User: The target is a rubrerythrin diiron-binding domain-containing protein from unclassified Candidatus Aminicenantes.

Target sequence: MIINLNEIESFSPKEIISLAFHSEVKAEQVYLFLKEKIKNKLLRRKLDFLGYEEARHAELLKRFFNQKYPQESMPSPKISFWPEGKVSLTKSSSIKDLFIQALENEKIFENFYLSVSRLMKSPPLRHVFKYLSRVERTHYFIIKTELDLLEKFPDYYQVEDFHFGDELVHIGP

Starting minibinder sequence: MTVKERIYVIIEILKVVVMMLESSRASTFEALFDKFYEGKDVSVSNIIKSLEKTKEKLQKAIDGLEALRDEGVFPR

This is the structural model for those sequences.
Amino acid sequence: MIINLNEIESFSPKEIISLAFHSEVKAEQVYLFLKEKIKNKLLRRKLDFLGYEEARHAELLKRFFNQKYPQESMPSPKISFWPEGKVSLTKSSSIKDLFIQALENEKIFENFYLSVSRLMKSPPLRHVFKYLSRVERTHYFIIKTELDLLEKFPDYYQVEDFHFGDELVHIGP
Amino acid sequence: MTVKERIYVIIEILKVVVMMLESSRASTFEALFDKFYEGKDVSVSNIIKSLEKTKEKLQKAIDGLEALRDEGVFPR
Repeated sequence: MIINLNEIESFSPKEIISLAFHSEVKAEQVYLFLKEKIKNKLLRRKLDFLGYEEARHAELLKRFFNQKYPQESMPSPKISFWPEGKVSLTKSSSIKDLFIQALENEKIFENFYLSVSRLMKSPPLRHVFKYLSRVERTHYFIIKTELDLLEKFPDYYQVEDFHFGDELVHIGP
Repeated sequence: MTVKERIYVIIEILKVVVMMLESSRASTFEALFDKFYEGKDVSVSNIIKSLEKTKEKLQKAIDGLEALRDEGVFPR
């Protein structure tokens, strides 16, 4: 069990924001790790998108922390979503195994953000965490689509020279 | 391209549209935060431009499906 949601009920808002921030920083690192193991350009671009989104979440949480607690530093987190070794993806892990792990992680984030949104007394904090829960649910389905394609249409990524043009590869601003 | 490959291209376009919309949603939420929680005067011009590009890609998916339907691959 990576995280016990009952355990966080005693956390202060600072501690919850800190846990969320450090977890998002780690999530970006996980997507970078996954990208390094994948050769397919379309999959790499999707992992770039997901990593970029996690970096945006970390930045949003840091900005919210600094607004609410000016001149304070983000504290070290009391616990982690990512116990050491839980990103236990190895060189031998299949692309499918990597995406299954990512799918599970997105579900953990979705549930975490929904739960902590209900604990927040501050309406801005409730809104931020509820928003982040909805975003992670979207990420879940992005990854689920890739898993479904790998299972049902294994030749999908073997179409050589996908001619989508450079515009298809430019997902973010 | 084969019909199957053409359908794969359309699916990939739609997957990209989903991700572009998610990015635009994120930028819009950040603009809300900047405007009302930090009191900043913010431009949304880049968000609008991105949404216009998203519309263009969505139209390509529509055109691809209509072409397949017109060719009899799918019923009307």

Advisor: The structures and binding effects discussed here, however believable, are computed rather than measured.

User: The first trial is Y37F. The binder's Tyr37 rests against the target's Pro124 and makes a backbone hydrogen bond with its Gln67. What happens without the hydroxyl?

Advisor: Predicted binding is essentially unchanged, so the starting design stays. Phe37 keeps those contacts and also touches the target's Phe64, which suggests that the hydroxyl contributes little.

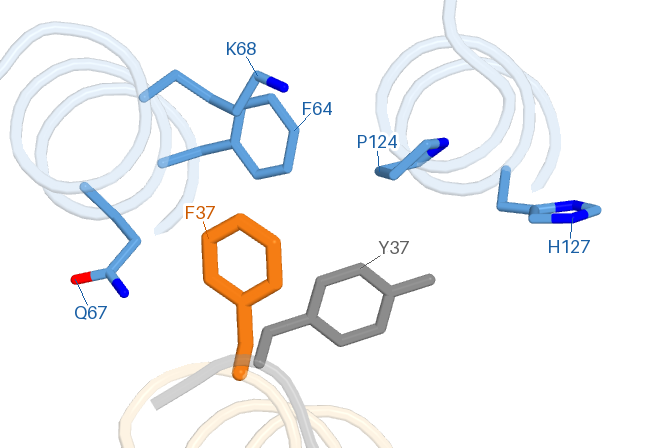
Y37F beside the target's Phe64, Gln67 and Pro124, with the old side chain gray, the new one orange and target residues blue. Dashes in these pictures mark polar contacts in a single prediction; only those that persist from model to model count as bonds in the text.

User: What about F33H? The binder's Phe33 lies against the target's Leu60, Arg63 and Phe64.

Advisor: This is predicted to impair binding severely, and it is dropped. The model cannot place the variant reliably, so its contacts are unknown. Histidine is smaller and more polar, and probably a poor match for the greasy surface of Leu60 and Phe64.

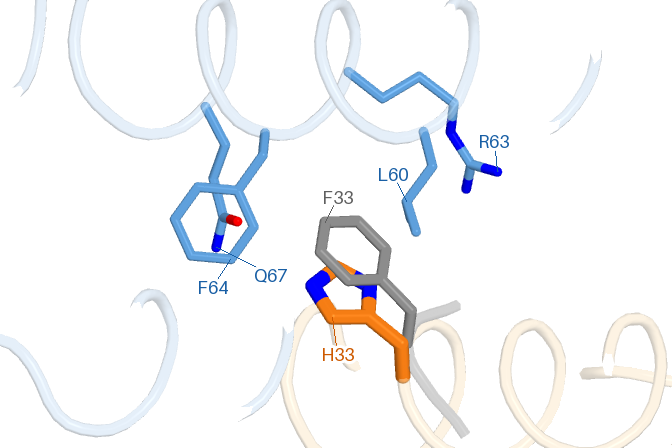
F33H, overlaid on the earlier design's pose, with the target's Leu60, Arg63 and Phe64.

User: The binder's Glu30 forms a salt bridge with the target's Arg56. How does E30K fare?

Advisor: It is less likely to bind, by the model, and Glu30 stays. No dependable pose emerges, but reversing the charge presumably turns attraction to Arg56 into repulsion.

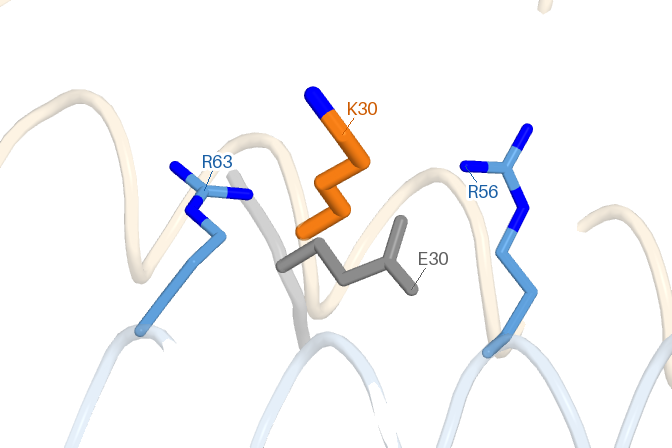
E30K near the target's Arg56 and Arg63.

User: And E30R, replacing that same partner of Arg56 with arginine?

Advisor: This too is predicted to impair binding and is discarded, again with the placement uncertain. Both positive side chains do worse than glutamate, which points to charge as the problem.

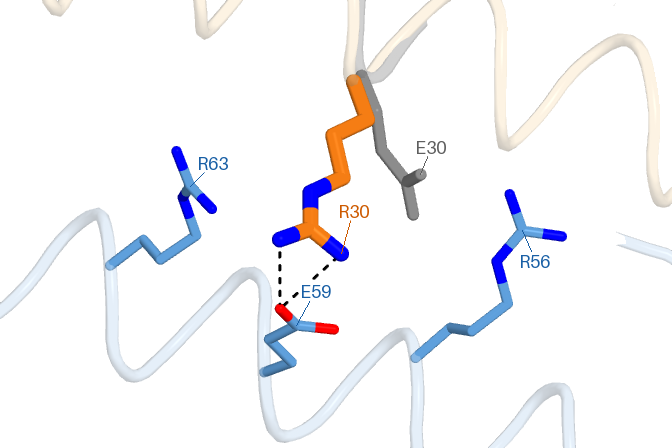
E30R near the target's Arg56, Glu59 and Arg63.

User: Y37L removes the binder's ring from beside the target's Pro124 and Gln67. What follows?

Advisor: The variant is about as likely to bind, by the model, and Tyr37 is retained. Leu37 keeps the backbone bond to Gln67 but loses Pro124. Elsewhere, the binder's Phe29 leaves the target's Val128, and the binder's Glu22 gains a hydrogen bond to the target's Thr138. The ring seems dispensable.

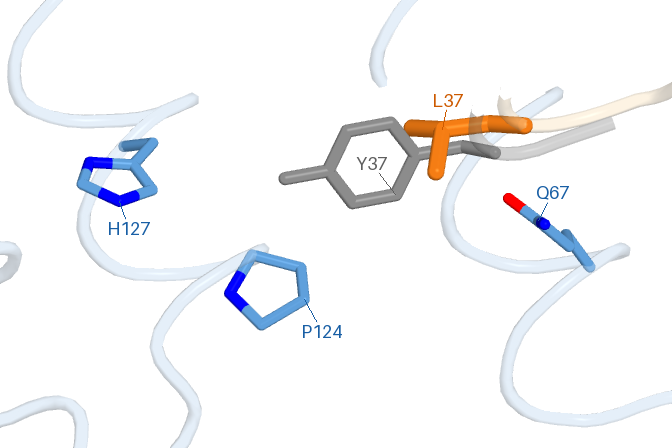
Y37L with the target's Gln67, Pro124 and His127.

User: Next is E12L. The binder's Glu12 has a salt bridge to the target's Lys46, hydrogen bonds to its Tyr156, including one through backbone, and contact with its Phe164.

Advisor: The mutation is predicted to impair binding greatly and is set aside. There is no trustworthy structure to inspect. Leucine might suit Phe164, but it cannot pair with Lys46 or accept a side-chain hydrogen bond, so it may leave polar target groups without partners.

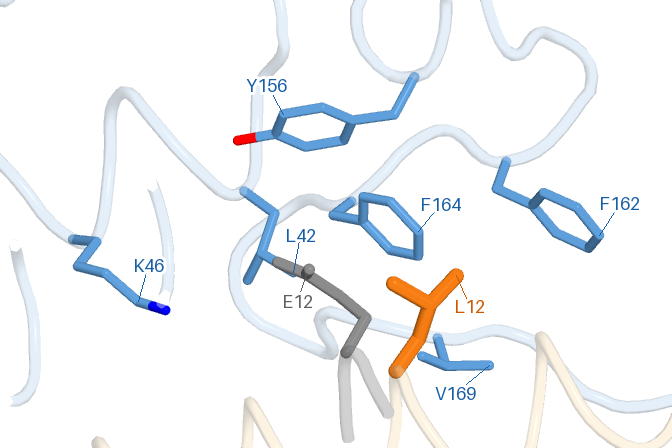
E12L among the target's Lys46, Tyr156 and Phe164.

User: What does F29N do? The binder's Phe29 nestles against the target's Leu60, Val128 and Tyr131.

Advisor: By the model, the design becomes far less likely to bind, so Phe29 stays. The binding arrangement is left unresolved. A short, polar asparagine probably cannot cover this hydrophobic patch as a phenyl ring does.

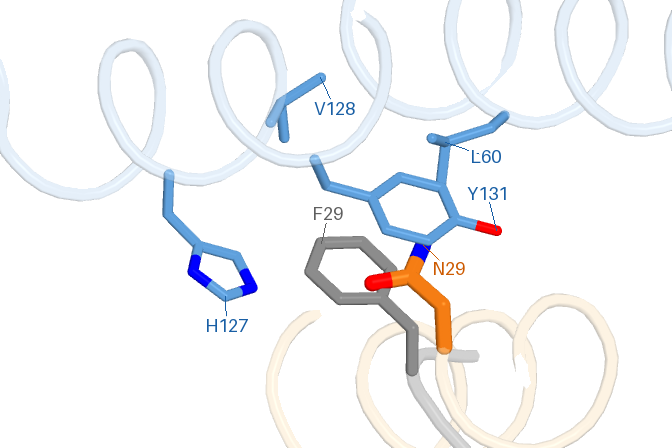
F29N with the target's Leu60, Val128 and Tyr131.

User: The binder's Glu22 touches the target's Phe49 and Thr138, and sits close to the like charge of its Glu53. What comes of E22K?

Advisor: It is predicted to impair binding sharply and is not kept. No convincing pose is available to show why. Lysine could in principle pair with Glu53, but its long, positive side chain may fit this spot poorly. An opposite charge nearby is no guarantee of a gain.

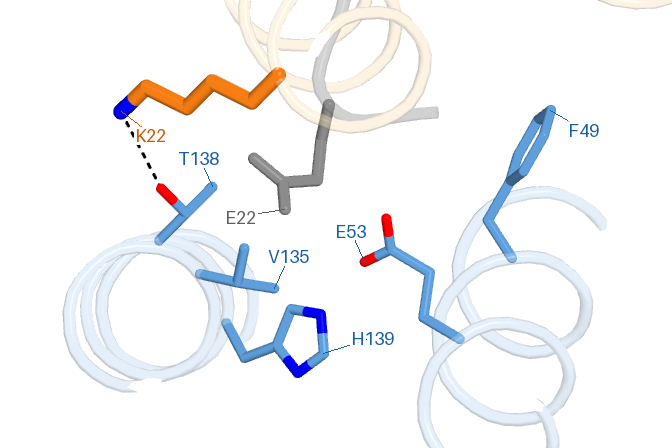
E22K near the target's Phe49, Glu53 and Thr138.

User: How about V16E? The binder's Val16 leans on the target's Leu168.

Advisor: This is predicted to improve binding, and it becomes the best design so far. Glu16 forms a salt bridge with the target's Arg45. The binder's Glu22 also gains a hydrogen bond to Thr138, while its Met19 loses touch with the target's Ile142. The likely benefit is that the longer, acidic side chain reaches a charge that valine could not use.

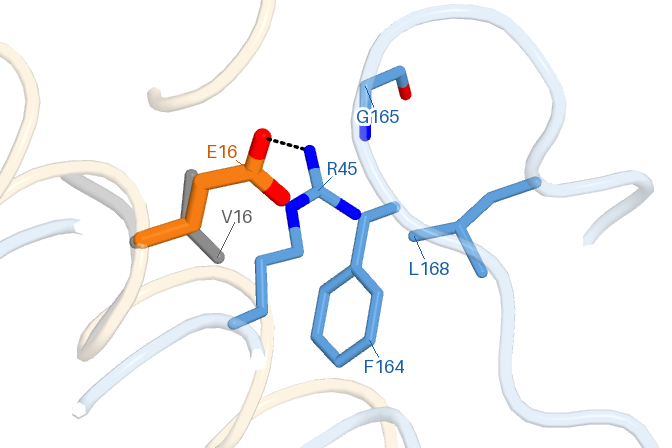
V16E with the target's Arg45, Phe164 and Leu168.

User: On that V16E design comes K15Q. The binder's Lys15 pairs with the target's Glu146, hydrogen bonds to its Tyr156 and Tyr157, and touches its Thr145, though its positively charged Lys46 is close.

Advisor: Predicted binding hardly moves, and Lys15 is retained. Gln15 still touches Thr145 and hydrogen bonds to Glu146, but loses the tyrosines. In this design, relief from Lys46 and small gains elsewhere, such as the binder's Met19 returning to Ile142, may offset the lost salt bridge.

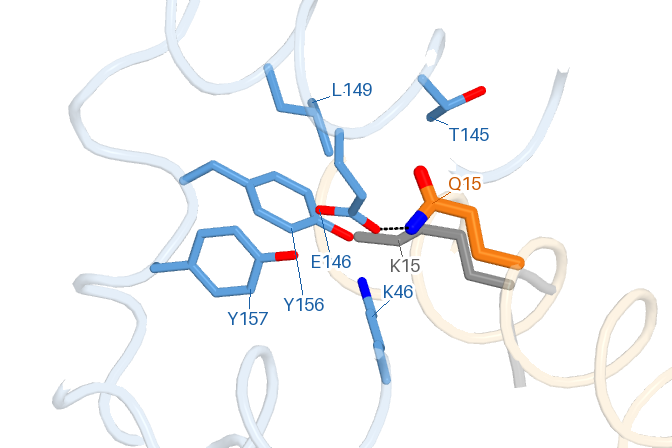
K15Q among the target's Lys46, Thr145, Glu146, Tyr156 and Tyr157.

User: What about Y8R? The binder's Tyr8 lies against the target's Phe153, Asp155, Tyr156 and Val159, and hydrogen bonds to Asp155.

Advisor: The variant is much less likely to bind, by the model, and is dropped. Arg8 touches the target's Tyr156 and Phe162 but forms no salt bridge with Asp155. Its binder neighbours lose contacts too: Lys4 with Asp155, Ile11 with Tyr156, and Lys15 with Thr145. The tyrosine ring appears to seat this end of the binder's first helix against the target.

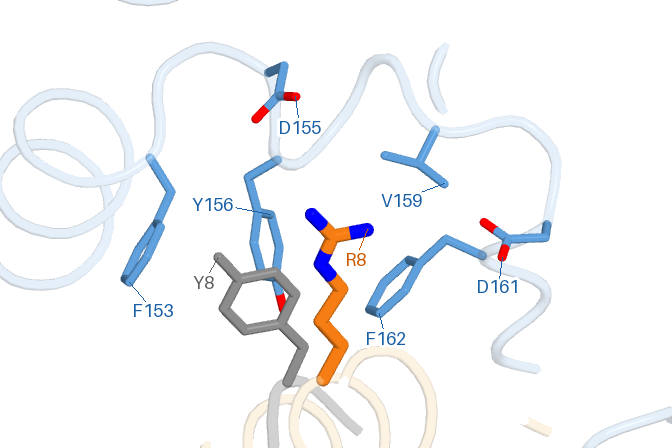
Y8R with the target's Phe153, Asp155, Tyr156, Val159 and Phe162.

User: The binder's Asp34 makes a salt bridge with the target's Arg63. What is the effect of D34S?

Advisor: It is predicted to improve binding substantially, making V16E+D34S the best design so far. Ser34 hydrogen bonds to Arg63, and the binder's Lys40 is no longer near that like charge. Elsewhere, Tyr8 loses the target's Val159 and Glu22 loses its bond to Thr138. A small, neutral partner may let Arg63 settle more comfortably, though the contacts do not fully explain so large a gain.

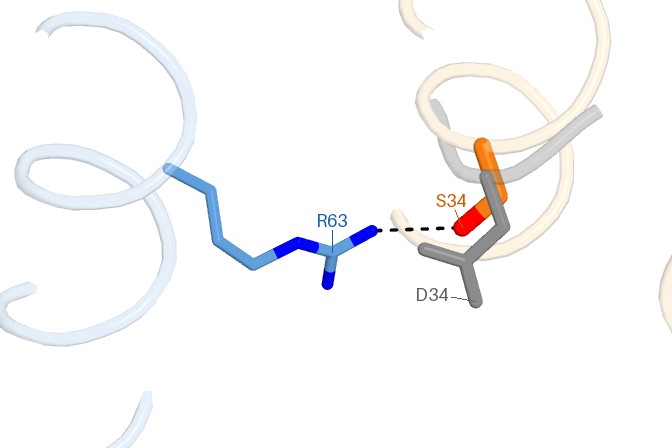
D34S beside the target's Arg63.

User: Now K15Q is applied to V16E+D34S. Here the binder's Lys15 pairs with the target's Glu146, hydrogen bonds to its Tyr156, and lies along its Lys46, Thr145 and Leu149.

Advisor: This time the mutation is predicted to impair binding heavily, so Lys15 stays. Gln15 again keeps only Thr145 and a hydrogen bond to Glu146. Lysine is more closely surrounded in this design and may have more to lose, but that explanation is tentative. A mutation that looks harmless on one background can be costly on another.

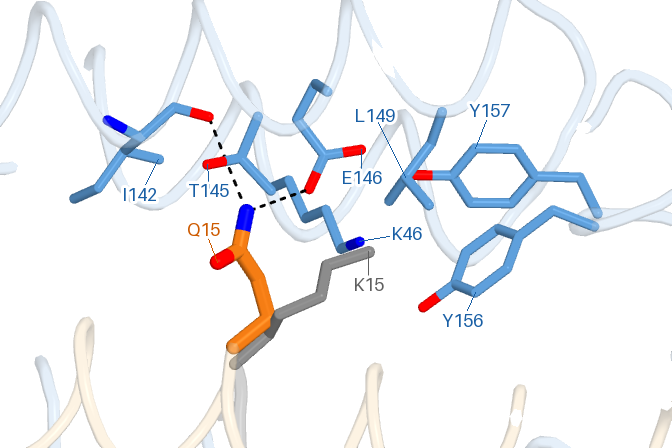
K15Q with the target's Lys46, Thr145, Glu146, Leu149 and Tyr156.

User: And Y37I? In the best design so far, the binder's Tyr37 touches the target's Phe64 and Pro124 and has its backbone bond with Gln67.

Advisor: The model gives it much the same chance of binding, and it is not adopted. Ile37 keeps the bond and rests on Gln67, giving up Phe64 and Pro124. Every variant here preserves that backbone bond, which may be why the side chain matters so little.

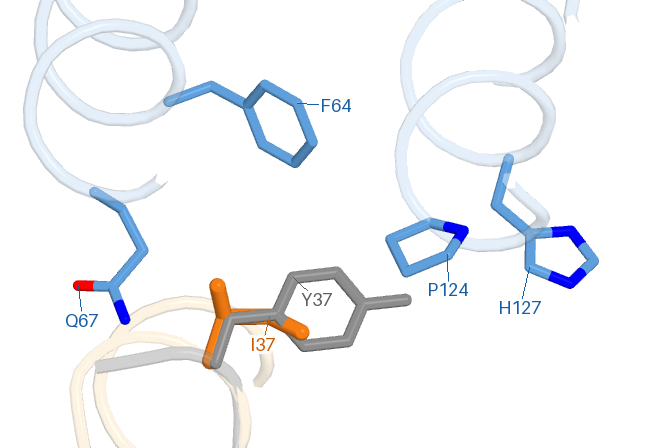
Y37I with the target's Phe64, Gln67 and Pro124.

User: F33Y adds a hydroxyl to the binder's ring that sits on the target's Leu60, Arg63 and Phe64. How does it do?

Advisor: It is far less likely to bind, by the model, so Phe33 remains. Tyr33 still meets Leu60 and Phe64 but loses Arg63, and the hydroxyl finds no hydrogen-bond partner on the target. Taken with the histidine result, this suggests a site that favors a wholly nonpolar ring.

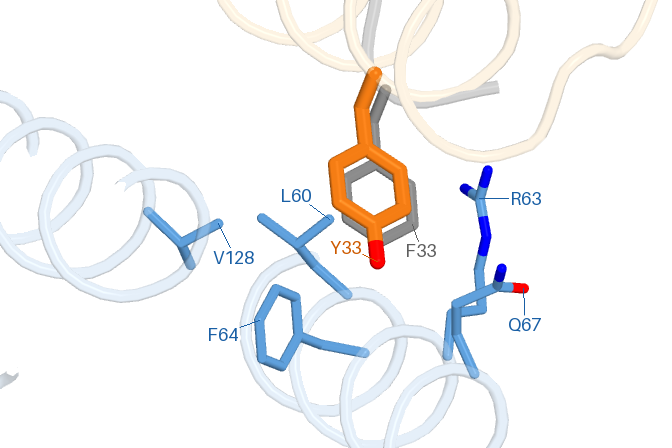
F33Y with the target's Leu60, Arg63 and Phe64.

User: What happens with S34H, at the binder serine that hydrogen bonds to the target's Arg63?

Advisor: The mutation is predicted to impair binding markedly, and Ser34 is kept. His34 also hydrogen bonds to Arg63 and presses against it, but the binder's Lys40 is again close to that arginine. Both aspartate and histidine trail serine and share this proximity, so small size and the resulting local arrangement may matter more than added contact.

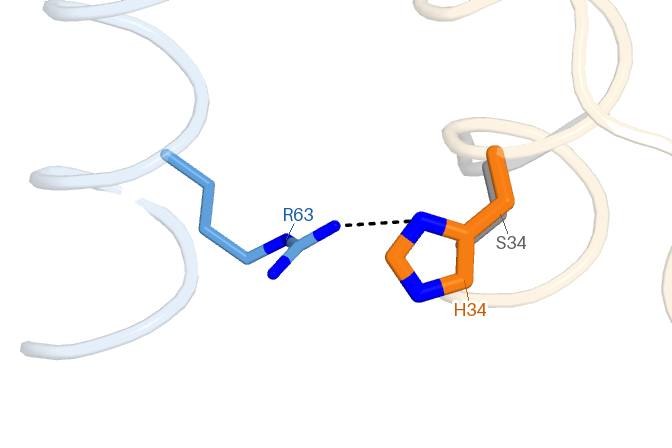
S34H beside the target's Arg63.

User: What about E22S? The binder's Glu22 still touches the target's Phe49 and Thr138, near its Glu53.

Advisor: This variant is more likely to bind, by the model, and V16E+E22S+D34S becomes the best design so far. Ser22 hydrogen bonds to Glu53, and the binder's Arg25 settles against the target's Tyr131 and Val135. Serine probably replaces repulsion with a useful bond, without the length or charge of lysine.

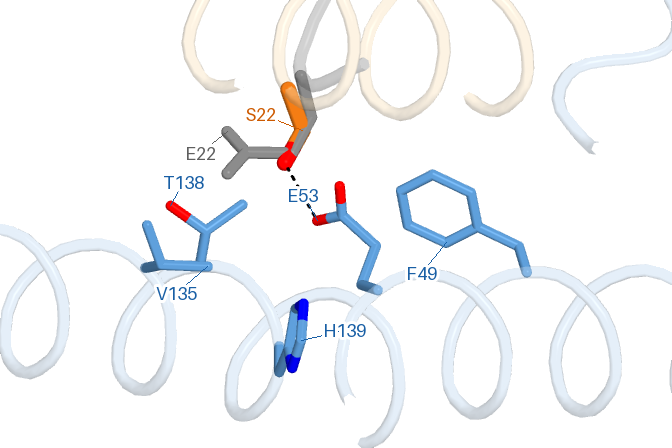
E22S with the target's Phe49, Glu53, Val135 and Thr138.

User: And E12S? The binder's Glu12 now touches the target's Leu42 and Phe164, pairs with its Lys46 and hydrogen bonds to its Tyr156.

Advisor: It is predicted to impair binding, so Glu12 stays. Ser12 merely touches Tyr156. The binder's Lys15 also loses its packing against Lys46, although Tyr8 gains the target's Phe153. Neither serine nor leucine supplies glutamate's charge and hydrogen-bonding reach, which likely explains both losses.

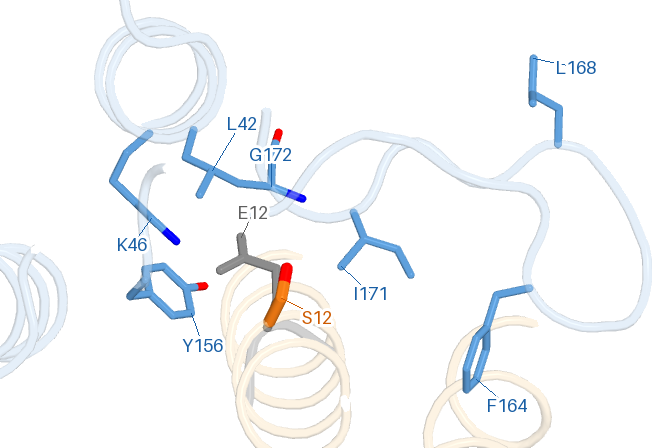
E12S with the target's Leu42, Lys46, Tyr156 and Phe164.

User: Which design is best overall?

Advisor: V16E+E22S+D34S is far more likely to bind than the starting design, by the model, and its interface is predicted with confidence.

Its sequence is: MTVKERIYVIIEILKEVVMMLSSSRASTFEALFSKFYEGKDVSVSNIIKSLEKTKEKLQKAIDGLEALRDEGVFPR

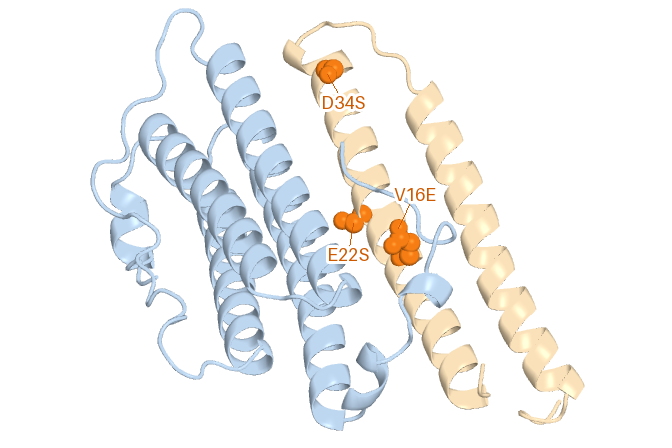
The whole final complex, with the target pale blue, the binder pale orange and the side chains that differ from the start as orange spheres.

User: What does this target want from a binder?

Advisor: The predictions favor aromatic anchors along the binder's first helix: Tyr8 against the target's Asp155 and Tyr156, Phe29 on its Leu60, Val128 and Tyr131, and Phe33 on its Leu60, Arg63 and Phe64.

Between them, the model prefers acidic binder residues facing the target's positive charges: Glu12 at Lys46, Glu16 at Arg45 and Glu30 at Arg56. The binder's Lys15, paired with Glu146, is worth keeping, though its predicted value depends on the background. At binder positions 22 and 34, a small, neutral serine is favored, hydrogen bonding to Glu53 and Arg63 respectively. Position 37 tolerates each aromatic or aliphatic side chain tried.

The predictions argue against arginine at binder position 8, loss of the acid at 12, lysine at 22, a positive charge at 30, histidine at 34, and added polarity at 29 or 33, even a single hydroxyl on Phe33.